The starting design is a 68-residue, largely helical minibinder directed at a DUF4288 domain-containing protein from Streptomyces.

Target sequence: MSEIRRDEWVGMTKSARRYEPFWESVRVAEAQGRPVMHVVKVGKFIMQASTDIELAKLFAEHQIFDQDEVGEFDWVPDEFEVLHLRFKNTRTGEWESTIQSISTVPALPDVPK

Starting binder sequence: SPEDYVVGSKERYLAALRESDSMEEIAAILRALKNYIGMSVEELREALREYKGKDLEEVEEYFRERRR

Computed backbone of the complex, before any changes:
Amino acid sequence: MSEIRRDEWVGMTKSARRYEPFWESVRVAEAQGRPVMHVVKVGKFIMQASTDIELAKLFAEHQIFDQDEVGEFDWVPDEFEVLHLRFKNTRTGEWESTIQSISTVPALPDVPK
Amino acid sequence: SPEDYVVGSKERYLAALRESDSMEEIAAILRALKNYIGMSVEELREALREYKGKDLEEVEEYFRERRR
Repeated sequence: MSEIRRDEWVGMTKSARRYEPFWESVRVAEAQGRPVMHVVKVGKFIMQASTDIELAKLFAEHQIFDQDEVGEFDWVPDEFEVLHLRFKNTRTGEWESTIQSISTVPALPDVPK
Repeated sequence: SPEDYVVGSKERYLAALRESDSMEEIAAILRALKNYIGMSVEELREALREYKGKDLEEVEEYFRERRR
């Protein structure tokens, strides 16, 4: 279901269209059984990567500074299927956005022999 | 066989701290330095002061204030 949402997005930006081949390359890699990497970013910095999405999520969640007010986590995809982390603040009951994100990137193909 | 293709290091996280622009970036990098690299609180205070001219309490107060 999530795979068809890109075409449903109204007002797809020039940046979103620029990333169209990237989405196809992930699908191609997965169909070929090539690994994908889940890259954790904080703002502009790549902080860590893992082949296990749950480890990547756990890493990002542990980097939230004030853990005492953190309840539930939610990972919300954007128009490029980048996952953005938000958490429910236990004091206010409201969802707070963070700057942590996870992008899924395909492994490059091996060099042909 | 390693499952991760990108491995964070103390040097890379300290470089990120130096180049960080926001309190959110600073705080997450400090957490990585503490939790993943294992820097002591004293070492974190020194790095934060050296690279950003800040005390750890300033970072704590920033997050406290934005929740009011």

The binder's first two helices cover a target strand bearing Phe45 and Met47, while binder Asp21 and Glu25 form salt bridges with the adjacent target Lys44. Its second and fourth helices gather around Phe65 in a target loop, and binder Arg67 pairs with target Asp66 and Glu69. All complexes here are modeled, and all binding outcomes are predictions drawn from them. Each mutant is built on, and compared with, the best design so far, called the template.

## R31Q

The R31Q mutant's predicted grip on the target is about the same as the starting design's. In the binder's second helix, Arg31 lies against target Gln63 and Phe65 and hydrogen-bonds to the Phe65 backbone. Glutamine keeps the packing but loses the bond, while binder Arg67 picks up bonds to that loop's backbone. A positive charge at 31 appears dispensable, and the template stands.

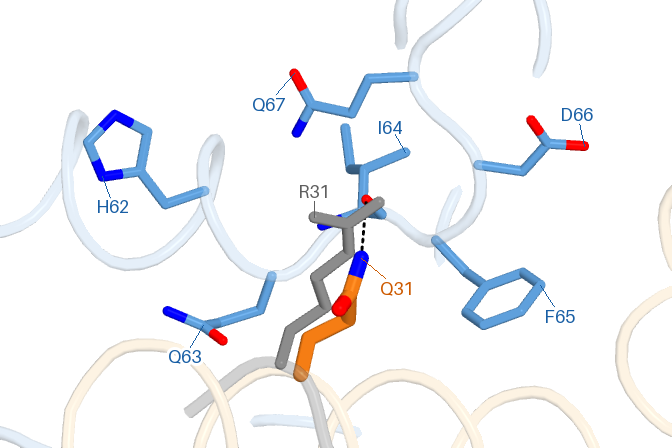
R31Q near target Gln63 and Phe65, with the old side chain gray, the new one orange and target residues blue. Here and below, any dashes link polar atoms that lie close in one sampled model; some don't hold up in repeat predictions, and the text doesn't count them.

## E25L/R31I/R67Y

Predicted binding under E25L/R31I/R67Y is severely impaired. The template's Glu25 pairs with target Lys44, Arg31 bonds to the target's Phe65 loop, and Arg67 pairs with target Asp66 and Glu69. The mutant has no reliably placed complex, so its contacts cannot be read. Losing polar links at both ends of the interface may be responsible, but no single substitution can be blamed.

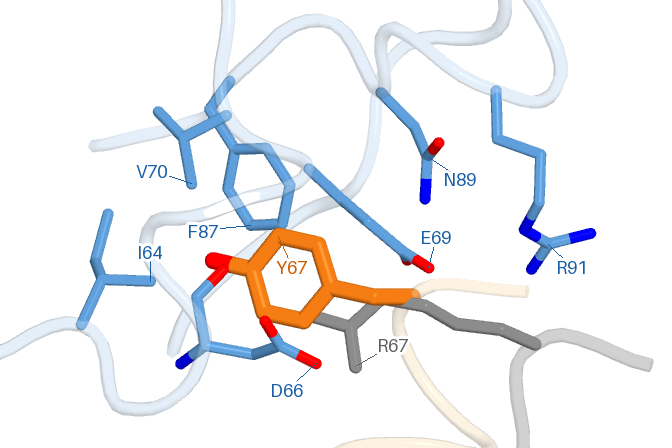
R67Y, with the mutant laid onto the earlier pose, near target Asp66, Glu69 and Arg91.

## A16Y

When A16Y is modeled, the complex is stabilized. Ala16, in the binder's first helix, reaches only target Phe45. Tyrosine extends across Phe45, Ile46 and Met47 and hydrogen-bonds to the Ile46 backbone. Fuller coverage of this hydrophobic strand plausibly outweighs the loss of binder Glu25's bond to the target Lys44 backbone and binder Ile29's contact with Met47. The mutant becomes the template.

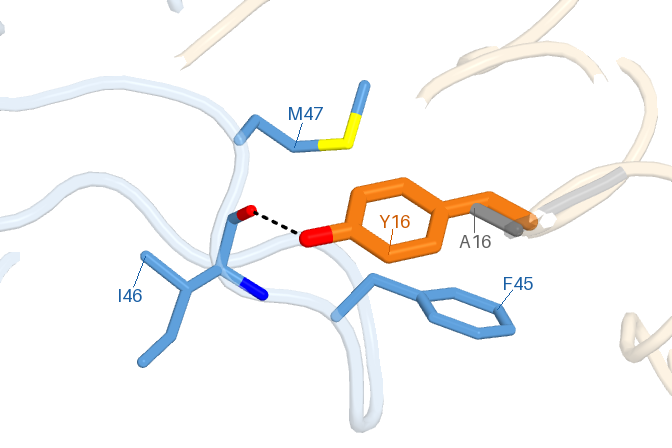
A16Y beside target Phe45, Ile46 and Met47.

## A27G

Relative to the template, A27G is predicted to favor complex formation. Ala27, in the binder's second helix, rests on target Phe65, whereas glycine only grazes Phe65 and Gln63. Binder Arg31 loses its bond to the Phe65 backbone, and binder Arg67 gains contact with target Glu96. These changes do not readily explain the gain, though removing the methyl group may let the loop settle differently. A27G is carried forward.

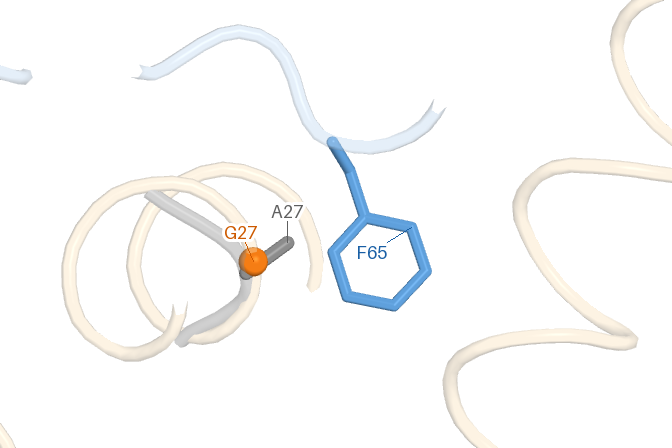
A27G beside target Phe65.

## E25W

The E25W mutant's predicted grip is far looser than the template's. Tryptophan retains the second-helix glutamate's contacts with target Phe45 and Ile99 and also lies against Gly43 and Lys44, but it cannot form the salt bridge. Binder Glu19 and Asp21 lose their links to Lys44 too, and new hydrogen bonds farther along the strand fail to compensate. The bulky, neutral ring probably disrupts the whole polar cluster around this lysine.

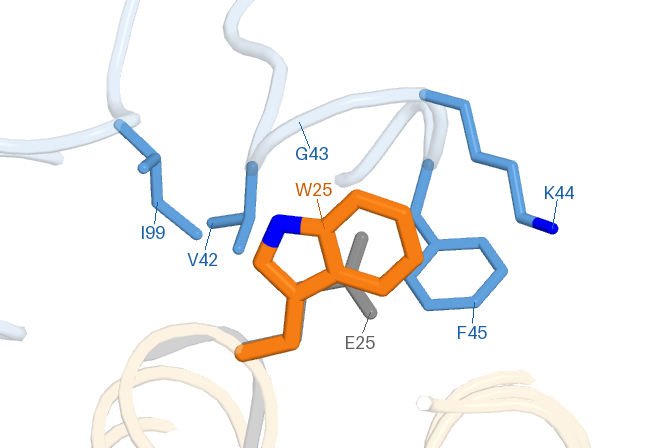
E25W among target Gly43, Lys44, Phe45 and Ile99.

## S9N

Binding under S9N is predicted to be preserved. Neither serine nor asparagine at this binder loop position makes lasting contact with the target. Binder Gly8 gains a backbone bond with target Met47, while binder Arg31 loses one to the target Ile64 backbone. A modest polar exchange outside the contact surface seems to matter little, and the template is kept.

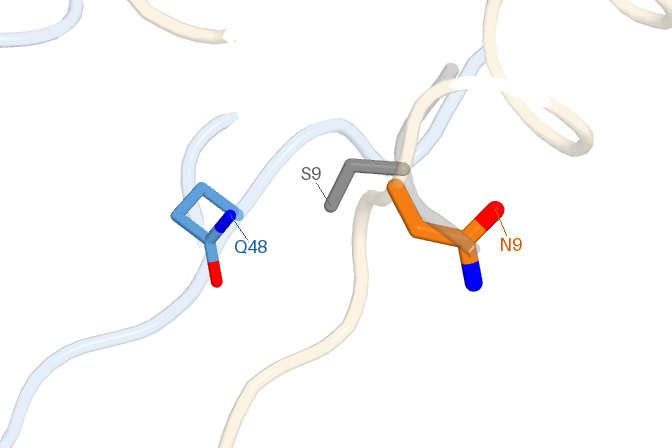
S9N near target Gln48.

## R67E

When R67E is modeled, the complex is essentially unaffected, despite the charge reversal. Arg67, in the binder's fourth helix, forms salt bridges with target Asp66 and Glu69 but sits close to the positive target Arg91. Glutamate pairs with Arg91 and hydrogen-bonds to target Asn89, yet faces the acidic Asp66, Glu69 and Glu96. This patch of mixed charge apparently offers either sign both attraction and repulsion. Arg67 stays.

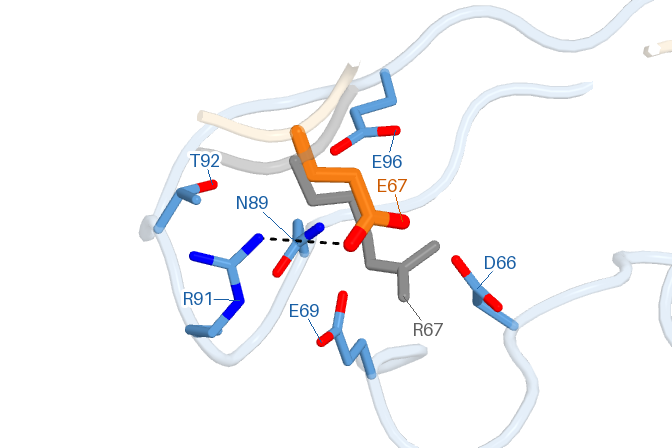
R67E among target Asp66, Glu69, Asn89, Arg91 and Glu96.

## R67N

Relative to the template, R67N seems to leave predicted complex formation unchanged. Asparagine replaces the arginine's salt bridges to target Asp66 and Glu69 with hydrogen bonds, and no longer holds a positive charge near target Arg91. Since positive, negative and neutral polar residues fare alike, salt bridges here probably contribute little net stability. The template is unchanged.

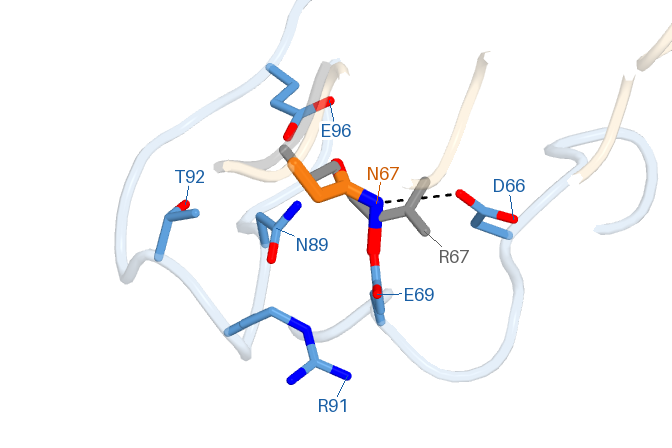
R67N near target Asp66, Glu69 and Arg91.

## R31H

The R31H mutant's grip is predicted to be looser than the template's. Histidine still meets target Gln63 and Phe65, but gives up the packing and backbone bond that Arg31 now makes with target Ile64. Binder Arg67 also loses its salt bridges, though these appear expendable. Given that glutamine was tolerated on the starting design, the short, rigid ring may simply fit less well than a flexible chain.

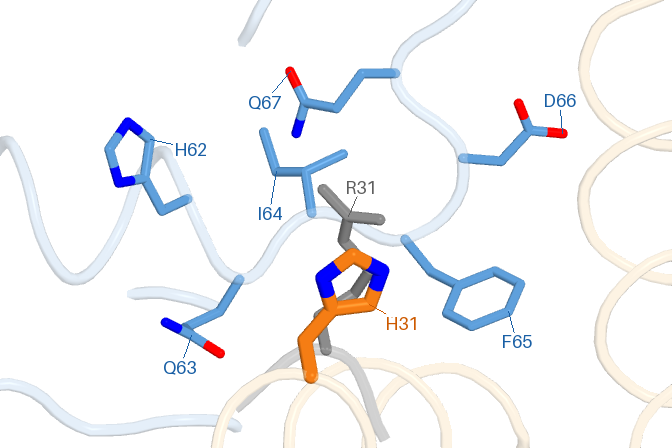
R31H beside target Gln63, Ile64 and Phe65.

## L56Y

Predicted binding under L56Y is preserved. Leu56, in the binder's fourth helix, only brushes target Phe65, while tyrosine makes full contact. Binder Val59, Glu60 and Phe63 already adjoin that ring, so another neighbor may add little. The substitution is not retained.

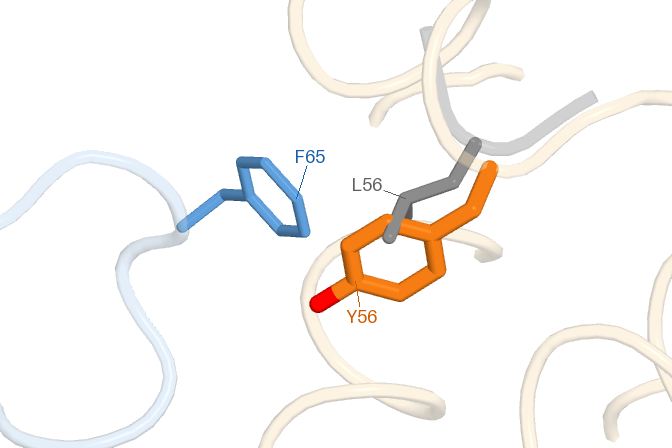
L56Y beside target Phe65.

## Y36Q

When Y36Q is modeled, the complex is about as stable as before. Tyr36, in the binder's second helix, leans on target Phe59 and hydrogen-bonds to target Gln48. Glutamine keeps the Phe59 contact without the bond, suggesting that neither the ring nor its hydroxyl is essential. The template keeps tyrosine.

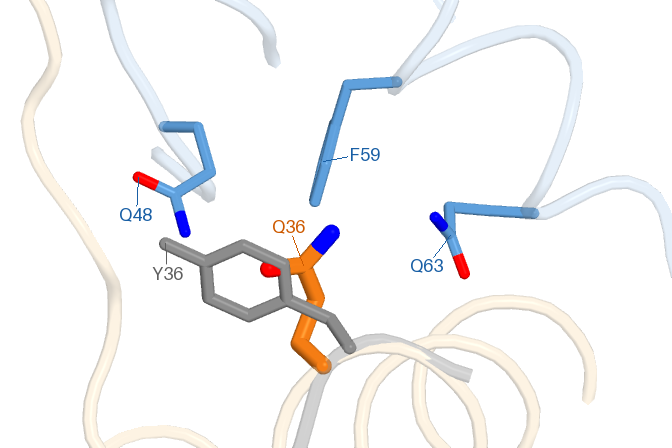
Y36Q near target Gln48, Phe59 and Gln63.

## R64Y

Relative to the template, R64Y is predicted neither to favor nor to disfavor complex formation. Arg64, in the binder's fourth helix, makes only glancing contact with target Asp66 and Arg91. Tyrosine lies against Arg91, with a hydrogen bond to it from the binder backbone. Such contacts at the rim probably compete with water and yield little, and the template stands.

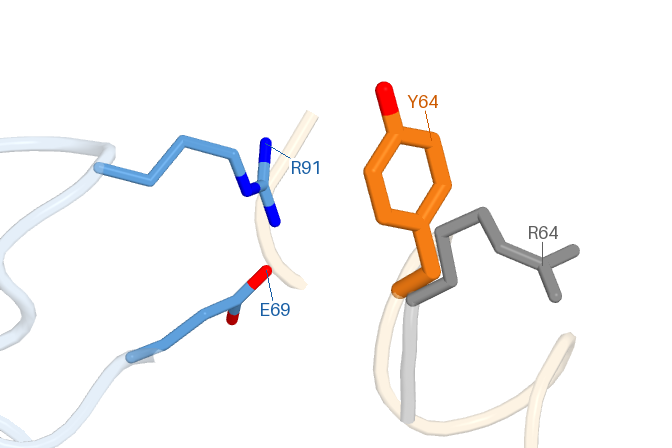
R64Y near target Glu69 and Arg91.

## R31M

The R31M mutant's predicted grip is tighter than the template's. Methionine lies against target Gln63 and Phe65, and binder Tyr13 gains a hydrogen bond to target Gln48. As with histidine, the link to target Ile64 and binder Arg67's salt bridges disappear, so those losses cannot explain the opposite outcomes. A flexible, nonpolar chain likely suits the Phe65 ring better than histidine's ring or the polar tips of arginine and glutamine. The mutant becomes the template.

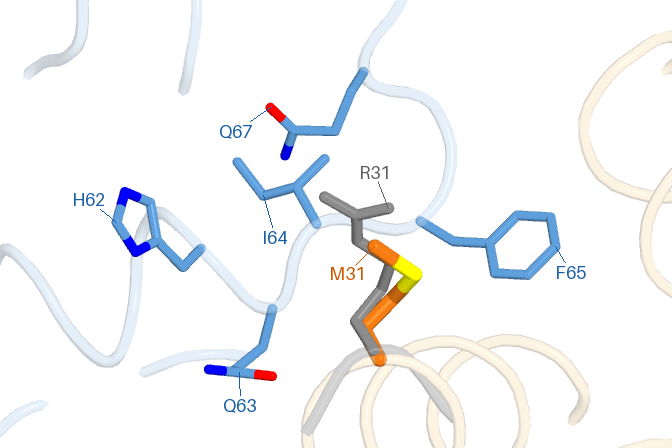
R31M beside target Gln63, Ile64 and Phe65.

## K10L

Binding under K10L is predicted to be severely impaired. Lys10, in the binder's first helix, has no persistent target contact, yet the leucine mutant cannot be placed on the target with confidence. Interface contacts offer no explanation; an effect on the binder's own structure is possible but unproven. Lysine is kept.

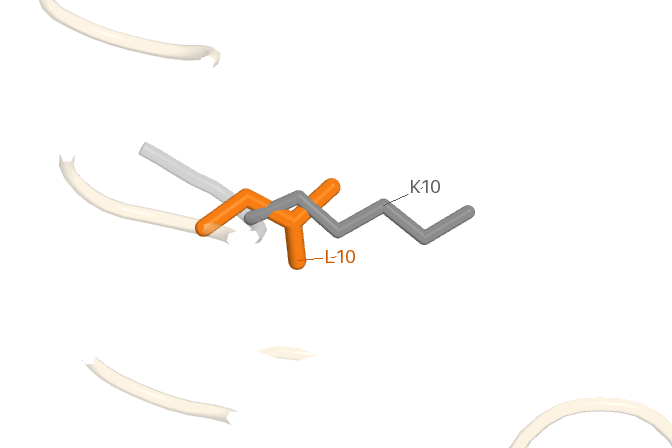
K10L, with the mutant laid onto the earlier pose and no target residue close enough to be drawn.

## Y16K/S20A/K52L

When Y16K/S20A/K52L is modeled, the complex is destabilized. Binder Lys16 still touches target Phe45 and Met47 but loses tyrosine's packing and backbone bond with Ile46. In the following binder loop, Ala20 scarcely reaches the Phe45 that serine contacted, while position 52, in the third helix, remains off the interface. A charge on the hydrophobic strand is a plausible liability, but the three substitutions cannot be separated. None is retained.

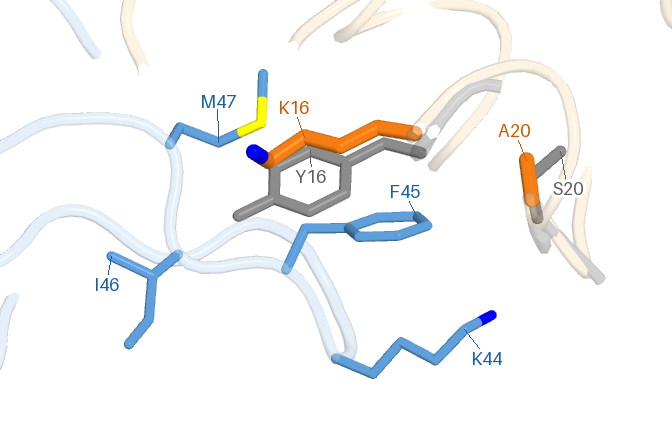
Y16K and S20A near target Lys44, Phe45, Ile46 and Met47.

## R12Q/Y16M/S20A

Relative to the template, R12Q/Y16M/S20A is predicted to favor complex formation. Binder position 12, in the first helix, has no lasting target contact before or after. Met16 gives up tyrosine's reach to target Ile46 and Met47, resting with Ala20 on Phe45. The binder shifts, bringing its Asp4 into a backbone bond with target Thr51 and its Tyr5 against Ser50 and Leu55, while binder Tyr36 loses its bond to target Gln48. The gain may come from this reseating, and no one substitution can claim it, with S20A also present in the preceding, weaker mutant. All three are kept.

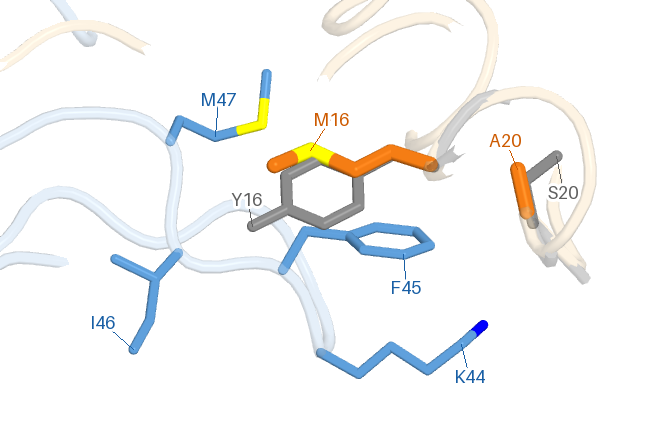
Y16M and S20A near target Lys44, Phe45, Ile46 and Met47.

## What the target asks of a binder

The best design overall carries R12Q/A16M/S20A/A27G/R31M relative to the start. Its modeled interface is confident, and its predicted binding is far better than the starting design's.

Final binder sequence: SPEDYVVGSKEQYLAMLREADSMEEIGAILMALKNYIGMSVEELREALREYKGKDLEEVEEYFRERRR

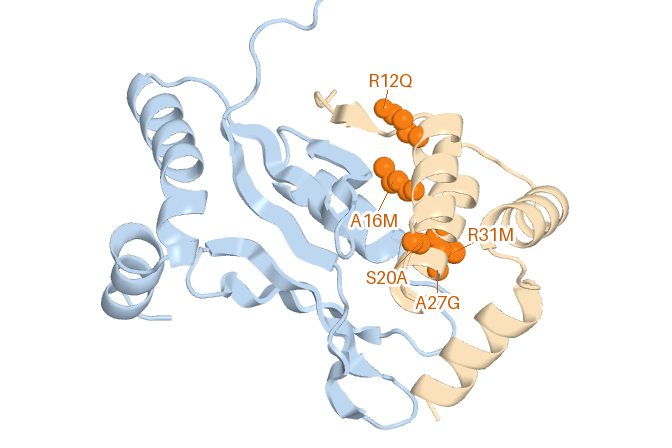
The final complex, with the target pale blue, the binder pale orange and side chains that differ from the start as orange spheres.

The predictions favor nonpolar cover for two target phenylalanines. At Phe45, they favor a large, uncharged residue at binder position 16, either tyrosine or, in the final combination, methionine, with Ala20 and Ile29 alongside. At Phe65, they favor flexible methionine at binder position 31 and glycine over alanine at 27, with Leu56, Val59, Glu60 and Phe63 completing the surround. Binder residues 4 to 7 and Tyr13 also engage the target strand around Met47 to Ser50, though their contribution is untested.

The charge the predictions most clearly support is binder Glu25, which joins Asp21 in pairing with target Lys44. By contrast, binder position 67 accepts polar residues of any charge, and extra aromatic contact at 56 or 64 brings no evident gain. The changes to avoid are bulky hydrophobic replacement of Glu25, histidine at 31, leucine in place of Lys10 despite its lack of target contact and, less certainly, lysine at 16.